Student: The target is the Colicin D immunity protein domain-containing protein from Saprospira grandis.

Target sequence: MLKKIATDINRLADMIWGEDYYDETEIDEFATAIDVDLGLYQLDSRKRYDPELEELRLKFIKILADWESIR

Starting minibinder: RRRRRLDEEEIRHVRKFWVIVRAYIPIAEAKRRARGEEDGHVSLESILKAAEDFFKRAGYSPEAVEVAKAFILA

Tutor: The structures here are generated by a model, and every effect on binding is predicted from them rather than measured.

Student: Assume the binder gets Arg3→Trp/Arg5→Lys/Ile11→Thr/Arg33→Trp. Arg3 grazes target Ala33, Arg5 lies against target Glu26 and forms a salt bridge with Glu29, Ile11 rests on target Thr25, Asp28 and Glu29, and Arg33 has no steady partner. Is binding predicted to drop?

Tutor: Yes, sharply, and the variant cannot be placed reliably on the target. The smaller, more polar threonine may weaken packing, but any of the four edits could contribute.

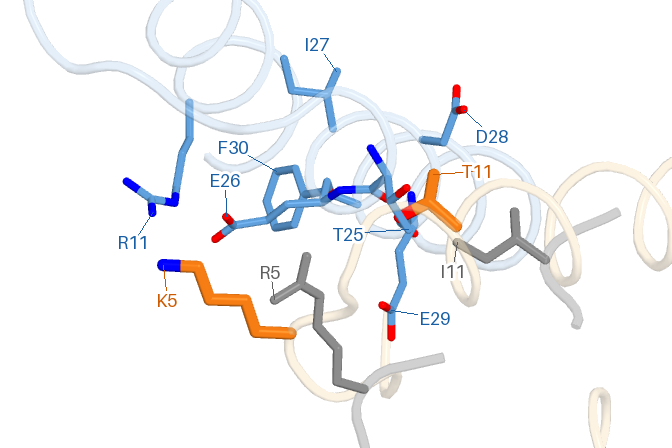
Binder Ile11→Thr/Arg5→Lys, overlaid on the baseline pose near target Thr25, Glu26, Asp28 and Glu29, with old side chains gray, new ones orange and target residues blue. Dashes in these pictures mark polar contacts in a single prediction; the discussion ignores those that don't recur across predictions.

Student: Would Ile11→Leu/His13→Tyr/Arg33→Ala/Glu66→Arg be a predicted gain or loss? Of these binder residues, only Ile11 steadily touches the target.

Tutor: Neither one, so the starting design remains the baseline. Leu11 trades target Thr25 for Thr32, and binder Arg5 adds a salt bridge to target Glu26. The other new side chains find no lasting partner.

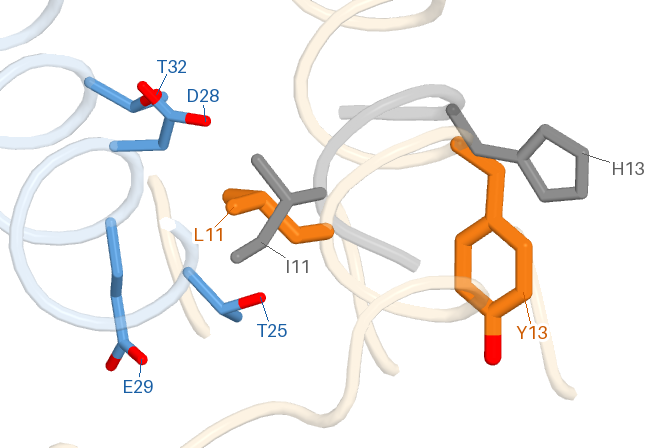
Binder Ile11→Leu/His13→Tyr, with target Thr25, Asp28, Glu29 and Thr32.

Student: Phe71, in the binder's third helix, covers target Glu29, Thr32, Ala33 and Val36. Claim: the Phe71→Asn variant is predicted to bind better than the baseline. Agree or disagree?

Tutor: Disagree; it is predicted to bind far worse, with no dependable pose. A small polar amide probably cannot replace the broad ring that shields this largely nonpolar patch of target helix.

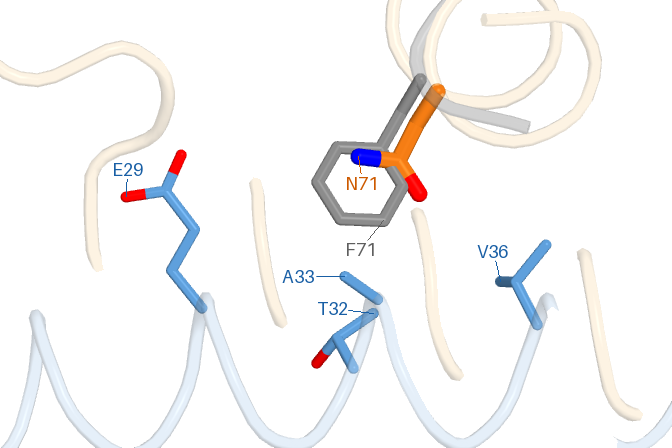
Binder Phe71→Asn, with target Glu29, Thr32, Ala33 and Val36.

Student: The binder's own Glu29, in its first helix, makes no steady contact. How does Glu29→Met change predicted affinity?

Tutor: It probably leaves it unchanged, and the edit is not kept. Met29 reaches target Gln42, binder Ile25 meets target Gly39, and binder Arg1 pairs with target Asp37. Extra contacts evidently need not bring a gain.

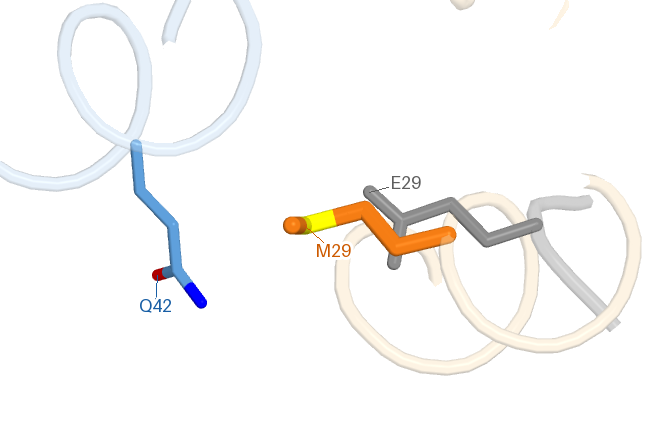
Binder Glu29→Met, with target Gln42.

Student: Leu6, in the binder's opening loop, leans on target Glu29 and hydrogen-bonds to it through the backbone. How should Leu6→Lys rank against the baseline in predicted binding?

Tutor: Far below it, with the placement now uncertain. Lysine might seem a natural partner for glutamate, but leucine's nonpolar bulk may be what holds the loop in position for that backbone bond.

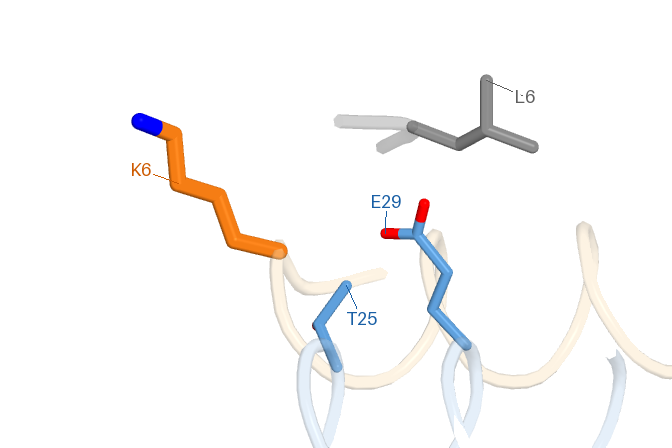
Binder Leu6→Lys, overlaid on the baseline pose near target Thr25 and Glu29.

Student: Can you tell me whether Ile11→Leu alone improves or worsens predicted binding? Binder Ile11 still sits on target Thr25, Asp28 and Glu29.

Tutor: It improves it, and this becomes the baseline. Leu11 lies on target Asp28, Glu29 and Thr32, binder Arg5 pairs with target Glu26, and binder His41 packs and hydrogen-bonds with target Arg46. Leucine's branching probably fits this spot better. Its earlier companion edits may have masked the benefit, though their contacts don't show how.

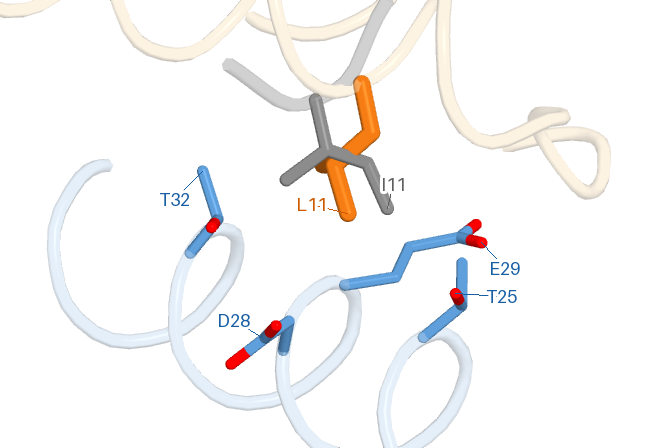
Binder Ile11→Leu, with target Thr25, Asp28, Glu29 and Thr32.

Student: Assume Leu11→Ala is introduced, at the binder position now resting on target Asp28, Glu29 and Thr32. Is binding predicted to drop?

Tutor: Yes, steeply, and no convincing complex emerges. Alanine suits a helix well, so the likelier problem is reach: its methyl group would leave a gap where leucine meets the target.

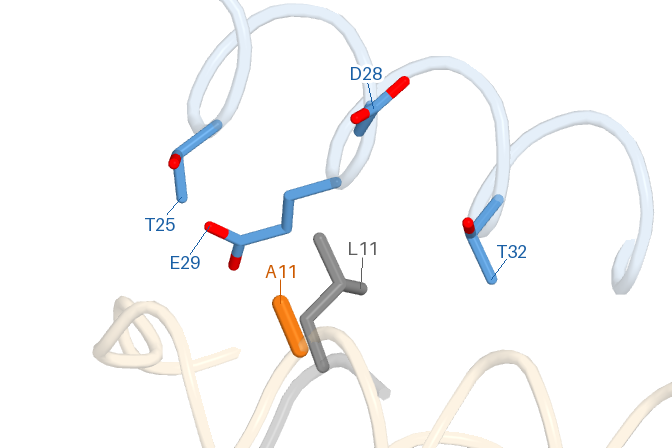
Binder Leu11→Ala, with target Thr25, Asp28, Glu29 and Thr32.

Student: Would Arg3→Tyr/Leu6→Lys/Phe71→Leu/Ile72→Glu be a predicted gain or loss? Binder Arg3 now touches target Ala33 and pairs with Asp37. Leu6 holds target Glu29, Phe71 covers target Glu29, Thr32 and Ala33, and Ile72 sits on target Val36 and Leu40.

Tutor: A large loss, without a trustworthy pose. Leu6→Lys was already very damaging alone, so this says little about the other edits, though glutamate looks ill suited to valine and leucine neighbours.

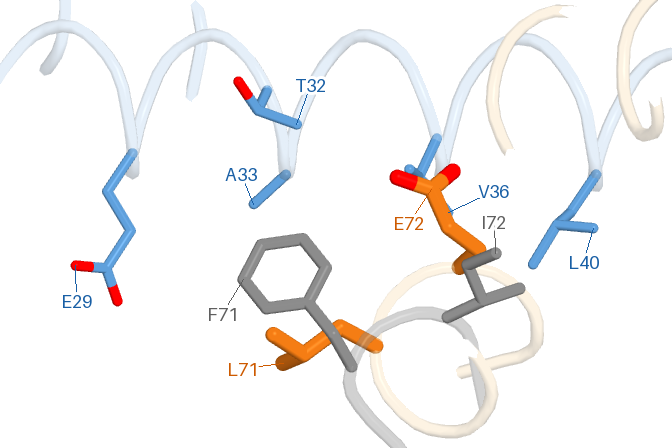
Binder Phe71→Leu/Ile72→Glu, overlaid on the baseline pose near target Glu29, Thr32, Ala33, Val36 and Leu40.

Student: In this baseline, binder Glu29 just brushes target Leu43. Claim: Glu29→Met now gives a better predicted binder. Agree or disagree?

Tutor: Disagree; it is predicted to be about equal and is left out. Met29 again finds target Gln42, and binder Ile25 settles on target Gly39 and Leu43. But binder Leu11 loses target Thr32 and binder His41 loses target Arg46, so the shifts may cancel.

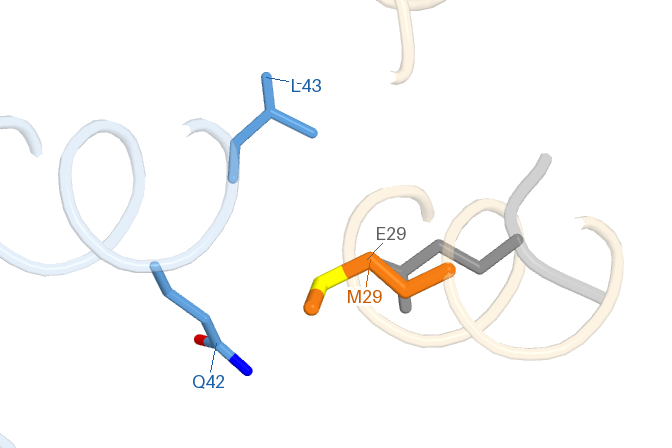
Binder Glu29→Met, with target Gln42 and Leu43.

Student: How does Ile25→Met/Val42→Ile/Phe54→Glu change predicted affinity? Ile25, in the binder's first helix, and Val42, in the following loop, only skim target Leu43. Binder Phe54 has no steady contact.

Tutor: It probably raises it, and all three edits enter the baseline. Met25 and Ile42 both press against target Leu43, Glu54 stays out of contact, and binder His41 lets go of target Arg46. Longer nonpolar side chains plausibly cover Leu43 better, but no single edit can take the credit.

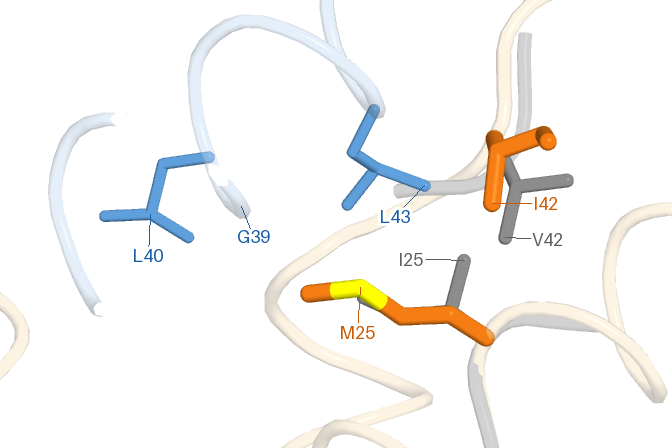
Binder Ile25→Met/Val42→Ile, with target Gly39, Leu40 and Leu43.

Student: How should Arg5→Met/Leu6→Thr/Trp18→Leu rank in predicted binding? Binder Arg5 pairs with target Glu26 and Glu29, and Leu6 holds target Glu29. Trp18, in the first helix, hydrogen-bonds to target Asp35 and spans Val36, Gly39 and Leu40.

Tutor: Far below the baseline, with no reliable placement. Methionine cannot form salt bridges, threonine is shorter than leucine, and leucine lacks tryptophan's breadth and ring NH. Each could matter.

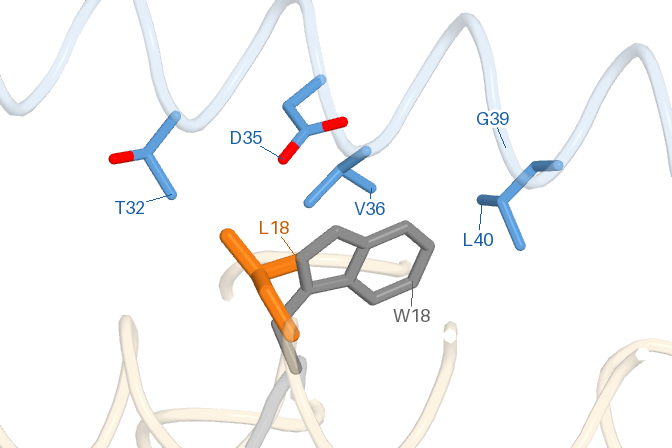
Binder Trp18→Leu, overlaid on the baseline pose near target Asp35, Val36, Gly39 and Leu40.

Student: Can you tell me whether Leu11→His/Arg32→Glu/Phe71→Val improves or worsens predicted binding? Binder Leu11 and Phe71 share target Glu29 and Thr32, with Phe71 extending to Ala33 and Val36. Binder Arg32 has no steady partner.

Tutor: It worsens it greatly, leaving the pose unresolved. Positions 11 and 71 have each proved sensitive alone, so added polarity at one and lost bulk at the other are reasonable suspects.

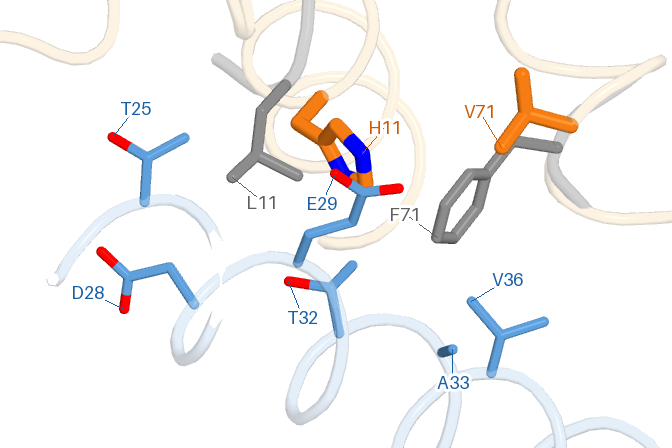
Binder Phe71→Val/Leu11→His, overlaid on the baseline pose near target Asp28, Glu29, Thr32, Ala33 and Val36.

Student: Assume Glu8→Lys/Ile27→Arg/His41→Pro/Pro62→Glu is introduced. Binder Glu8 touches and hydrogen-bonds to target Thr25, His41 grazes target Arg46, and the others make no steady contact. Is binding predicted to drop?

Tutor: No, it is predicted to stay level, and the baseline stands. Lys8 only brushes target Thr25, Pro41 has no partner, and binder Arg3 loses target Ala33 and Asp37. These contacts at the rim appear dispensable.

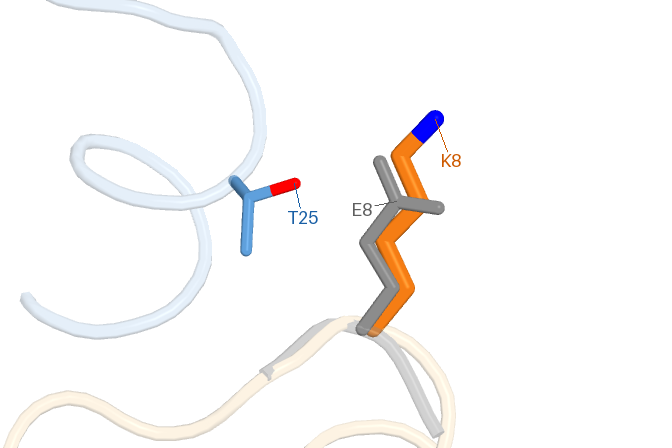
Binder Glu8→Lys, with target Thr25.

Student: Asp7, in the binder's opening loop, has no lasting target contact. Would Asp7→Asn be a predicted gain or loss?

Tutor: Neither, so Asp7 stays. Asn7 is also out of contact. Removing a negative charge could help against an acidic target, but this one is probably too far away to matter.

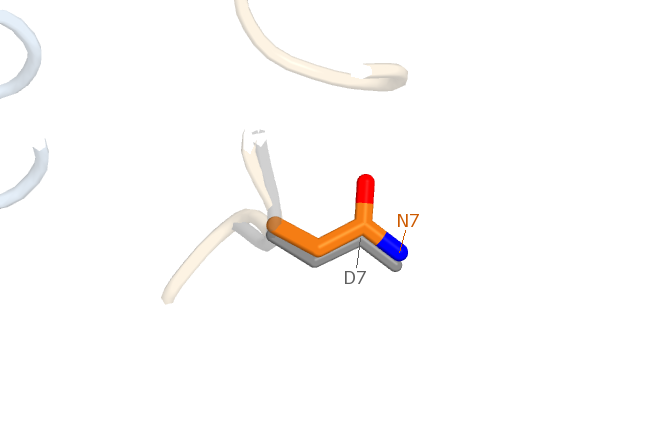
Binder Asp7→Asn, with no target residue close enough to draw.

Student: Binder Met25 rests on target Leu43, while binder Glu29, Lys49 and Lys56 have no steady partners. Claim: Met25→Phe/Glu29→Met/Lys49→Arg/Lys56→Leu is predicted to bind better than the baseline. Agree or disagree?

Tutor: Agree, it is predicted to bind better, and all four edits carry forward. Phe25 covers target Gly39 and Leu43, and Met29 meets target Gln42, although binder Leu44 slips off target Leu43. Arg49 and Leu56 remain out of contact. Glycine has no side chain, leaving room for a flat ring. Since Glu29→Met was neutral alone, Phe25 is a plausible contributor, but its effect is not isolated.

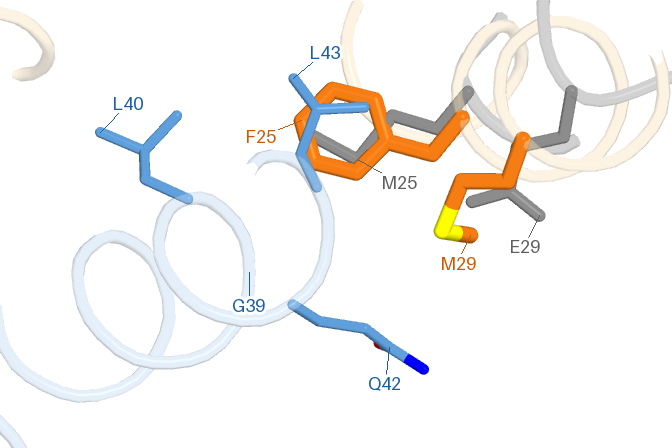
Binder Met25→Phe/Glu29→Met, with target Gly39, Leu40, Gln42 and Leu43.

Student: How does Ile42→Asn/Phe71→Val/Ile72→Glu change predicted affinity? Binder Ile42 touches target Leu43, Phe71 spans target Glu29, Thr32, Ala33 and Val36, and Ile72 lies on target Val36 and Leu40.

Tutor: It probably lowers it a great deal, and no credible pose remains. Each edit shrinks a nonpolar contact or makes it polar, which likely leaves the target's hydrophobic stripe poorly covered.

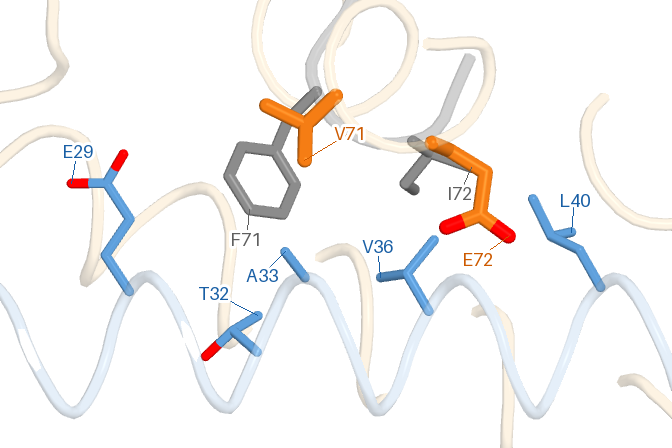
Binder Phe71→Val/Ile72→Glu, overlaid on the baseline pose near target Glu29, Thr32, Ala33, Val36 and Leu40.

Student: How should Arg22→Gln/Ile42→Leu/Leu44→Trp rank in predicted binding? Binder Arg22 skims target Asp35, Gly39 and Gln42, Ile42 touches target Leu43, and Leu44, in the second helix, sits on target Leu40.

Tutor: Far below the baseline. Trp44 reaches target Leu40 and Leu43, but Leu42 loses its contact, Gln22 only grazes target Asp35, and binder Phe71 comes off target Val36. The bulky tryptophan may disturb the fit, or the lost charge near Asp35 may hurt; the edits cannot be separated.

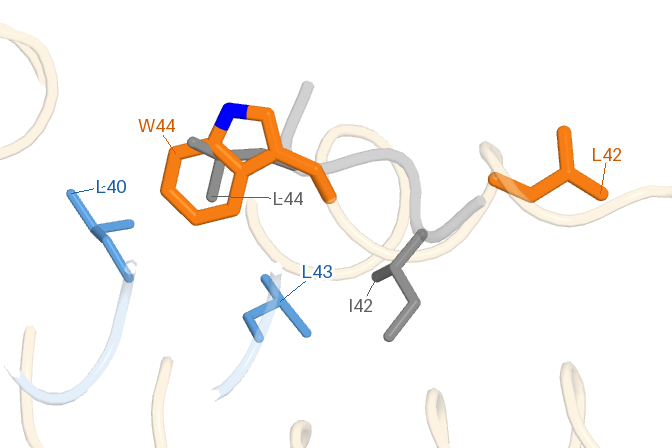
Binder Leu44→Trp/Ile42→Leu, with target Leu40 and Leu43.

Student: Can you tell me whether Glu8→Arg/Leu11→Phe/Phe25→Gln/Ile42→Asn improves or worsens predicted binding? Binder Glu8 now just brushes target Thr25, Leu11 lies on target Asp28, Glu29 and Thr32, Phe25 covers target Gly39 and Leu43, and Ile42 also meets Leu43.

Tutor: It worsens it greatly. Arg8 and Phe11 keep their predecessors' partners, as does Gln25, which adds a hydrogen bond to the backbone of target Gly39. Binder Arg22 pairs with target Asp35. However, Asn42 loses contact, and binder Arg15, Trp18 and Phe71 lose target Asp28, Leu40 and Glu29, respectively. The new polar bonds apparently cannot make up for poorer packing.

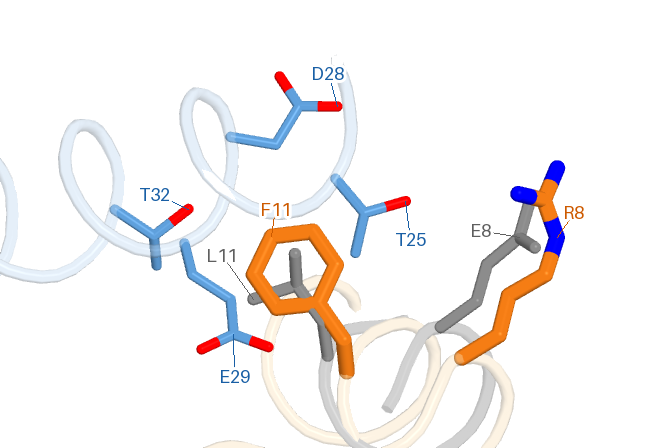
Binder Leu11→Phe/Glu8→Arg, with target Thr25, Asp28, Glu29 and Thr32.

Student: Assume Glu8→Lys is introduced alone, where binder Glu8 lightly touches target Thr25. Is binding predicted to drop?

Tutor: No, it is predicted to stay level, and the baseline is unchanged. Lys8 makes the same glancing contact, which suggests that charge matters little here.

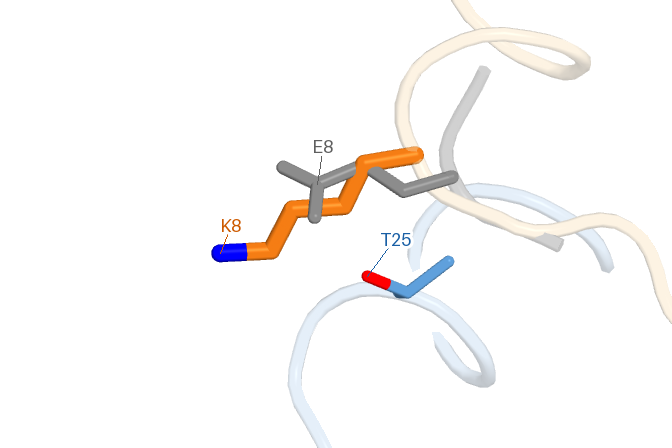
Binder Glu8→Lys, with target Thr25.

Student: Which design comes out best overall?

Tutor: The current baseline, which has a confidently modelled interface and is predicted to bind far better than the start. It carries Ile11→Leu/Ile25→Phe/Glu29→Met/Val42→Ile/Lys49→Arg/Phe54→Glu/Lys56→Leu.

Final sequence: RRRRRLDEEELRHVRKFWVIVRAYFPIAMAKRRARGEEDGHISLESILRAAEDEFLRAGYSPEAVEVAKAFILA

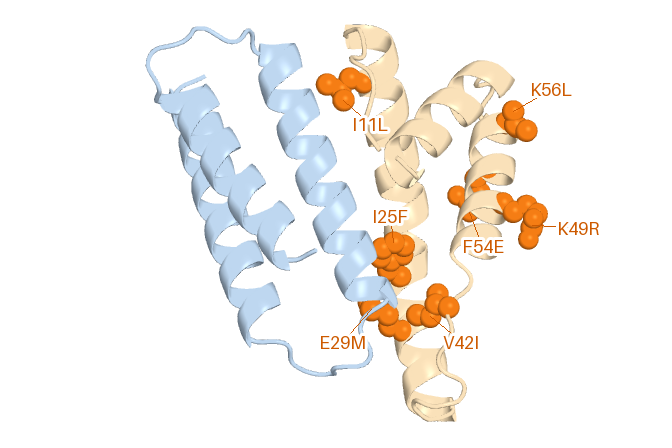
The whole final complex, with the target pale blue, the binder pale orange and side chains that differ from the start as orange spheres.

Student: So what does this target want from a binder?

Tutor: The predictions favor close nonpolar packing along the helical face from target Asp28 to Leu43. Single edits give the clearest evidence: leucine at binder position 6 against target Glu29, leucine at 11 against target Asp28, Glu29 and Thr32, and phenylalanine at 71 over target Glu29, Thr32, Ala33 and Val36.

Further along, the evidence comes from combined edits and modelled contacts. It favors binder Trp18 across target Asp35, Val36, Gly39 and Leu40, with binder Ile72 and Leu44 also covering Leu40. Binder Phe25, Ile42 and Ile47 surround target Leu43. At the edges, binder Arg3 and Arg15 pair with target Asp37 and Asp28, though the Arg3 bridge seems optional.

The predictions argue against shrinking the nonpolar anchors or making them polar or charged, even beside an acidic target residue. Extra bulk is no guarantee either, since the variants with binder Phe11 or Trp44 fare poorly. Changing the charge at binder positions 7 and 8 does little, so the predictions favor attention to how well the central side chains fit.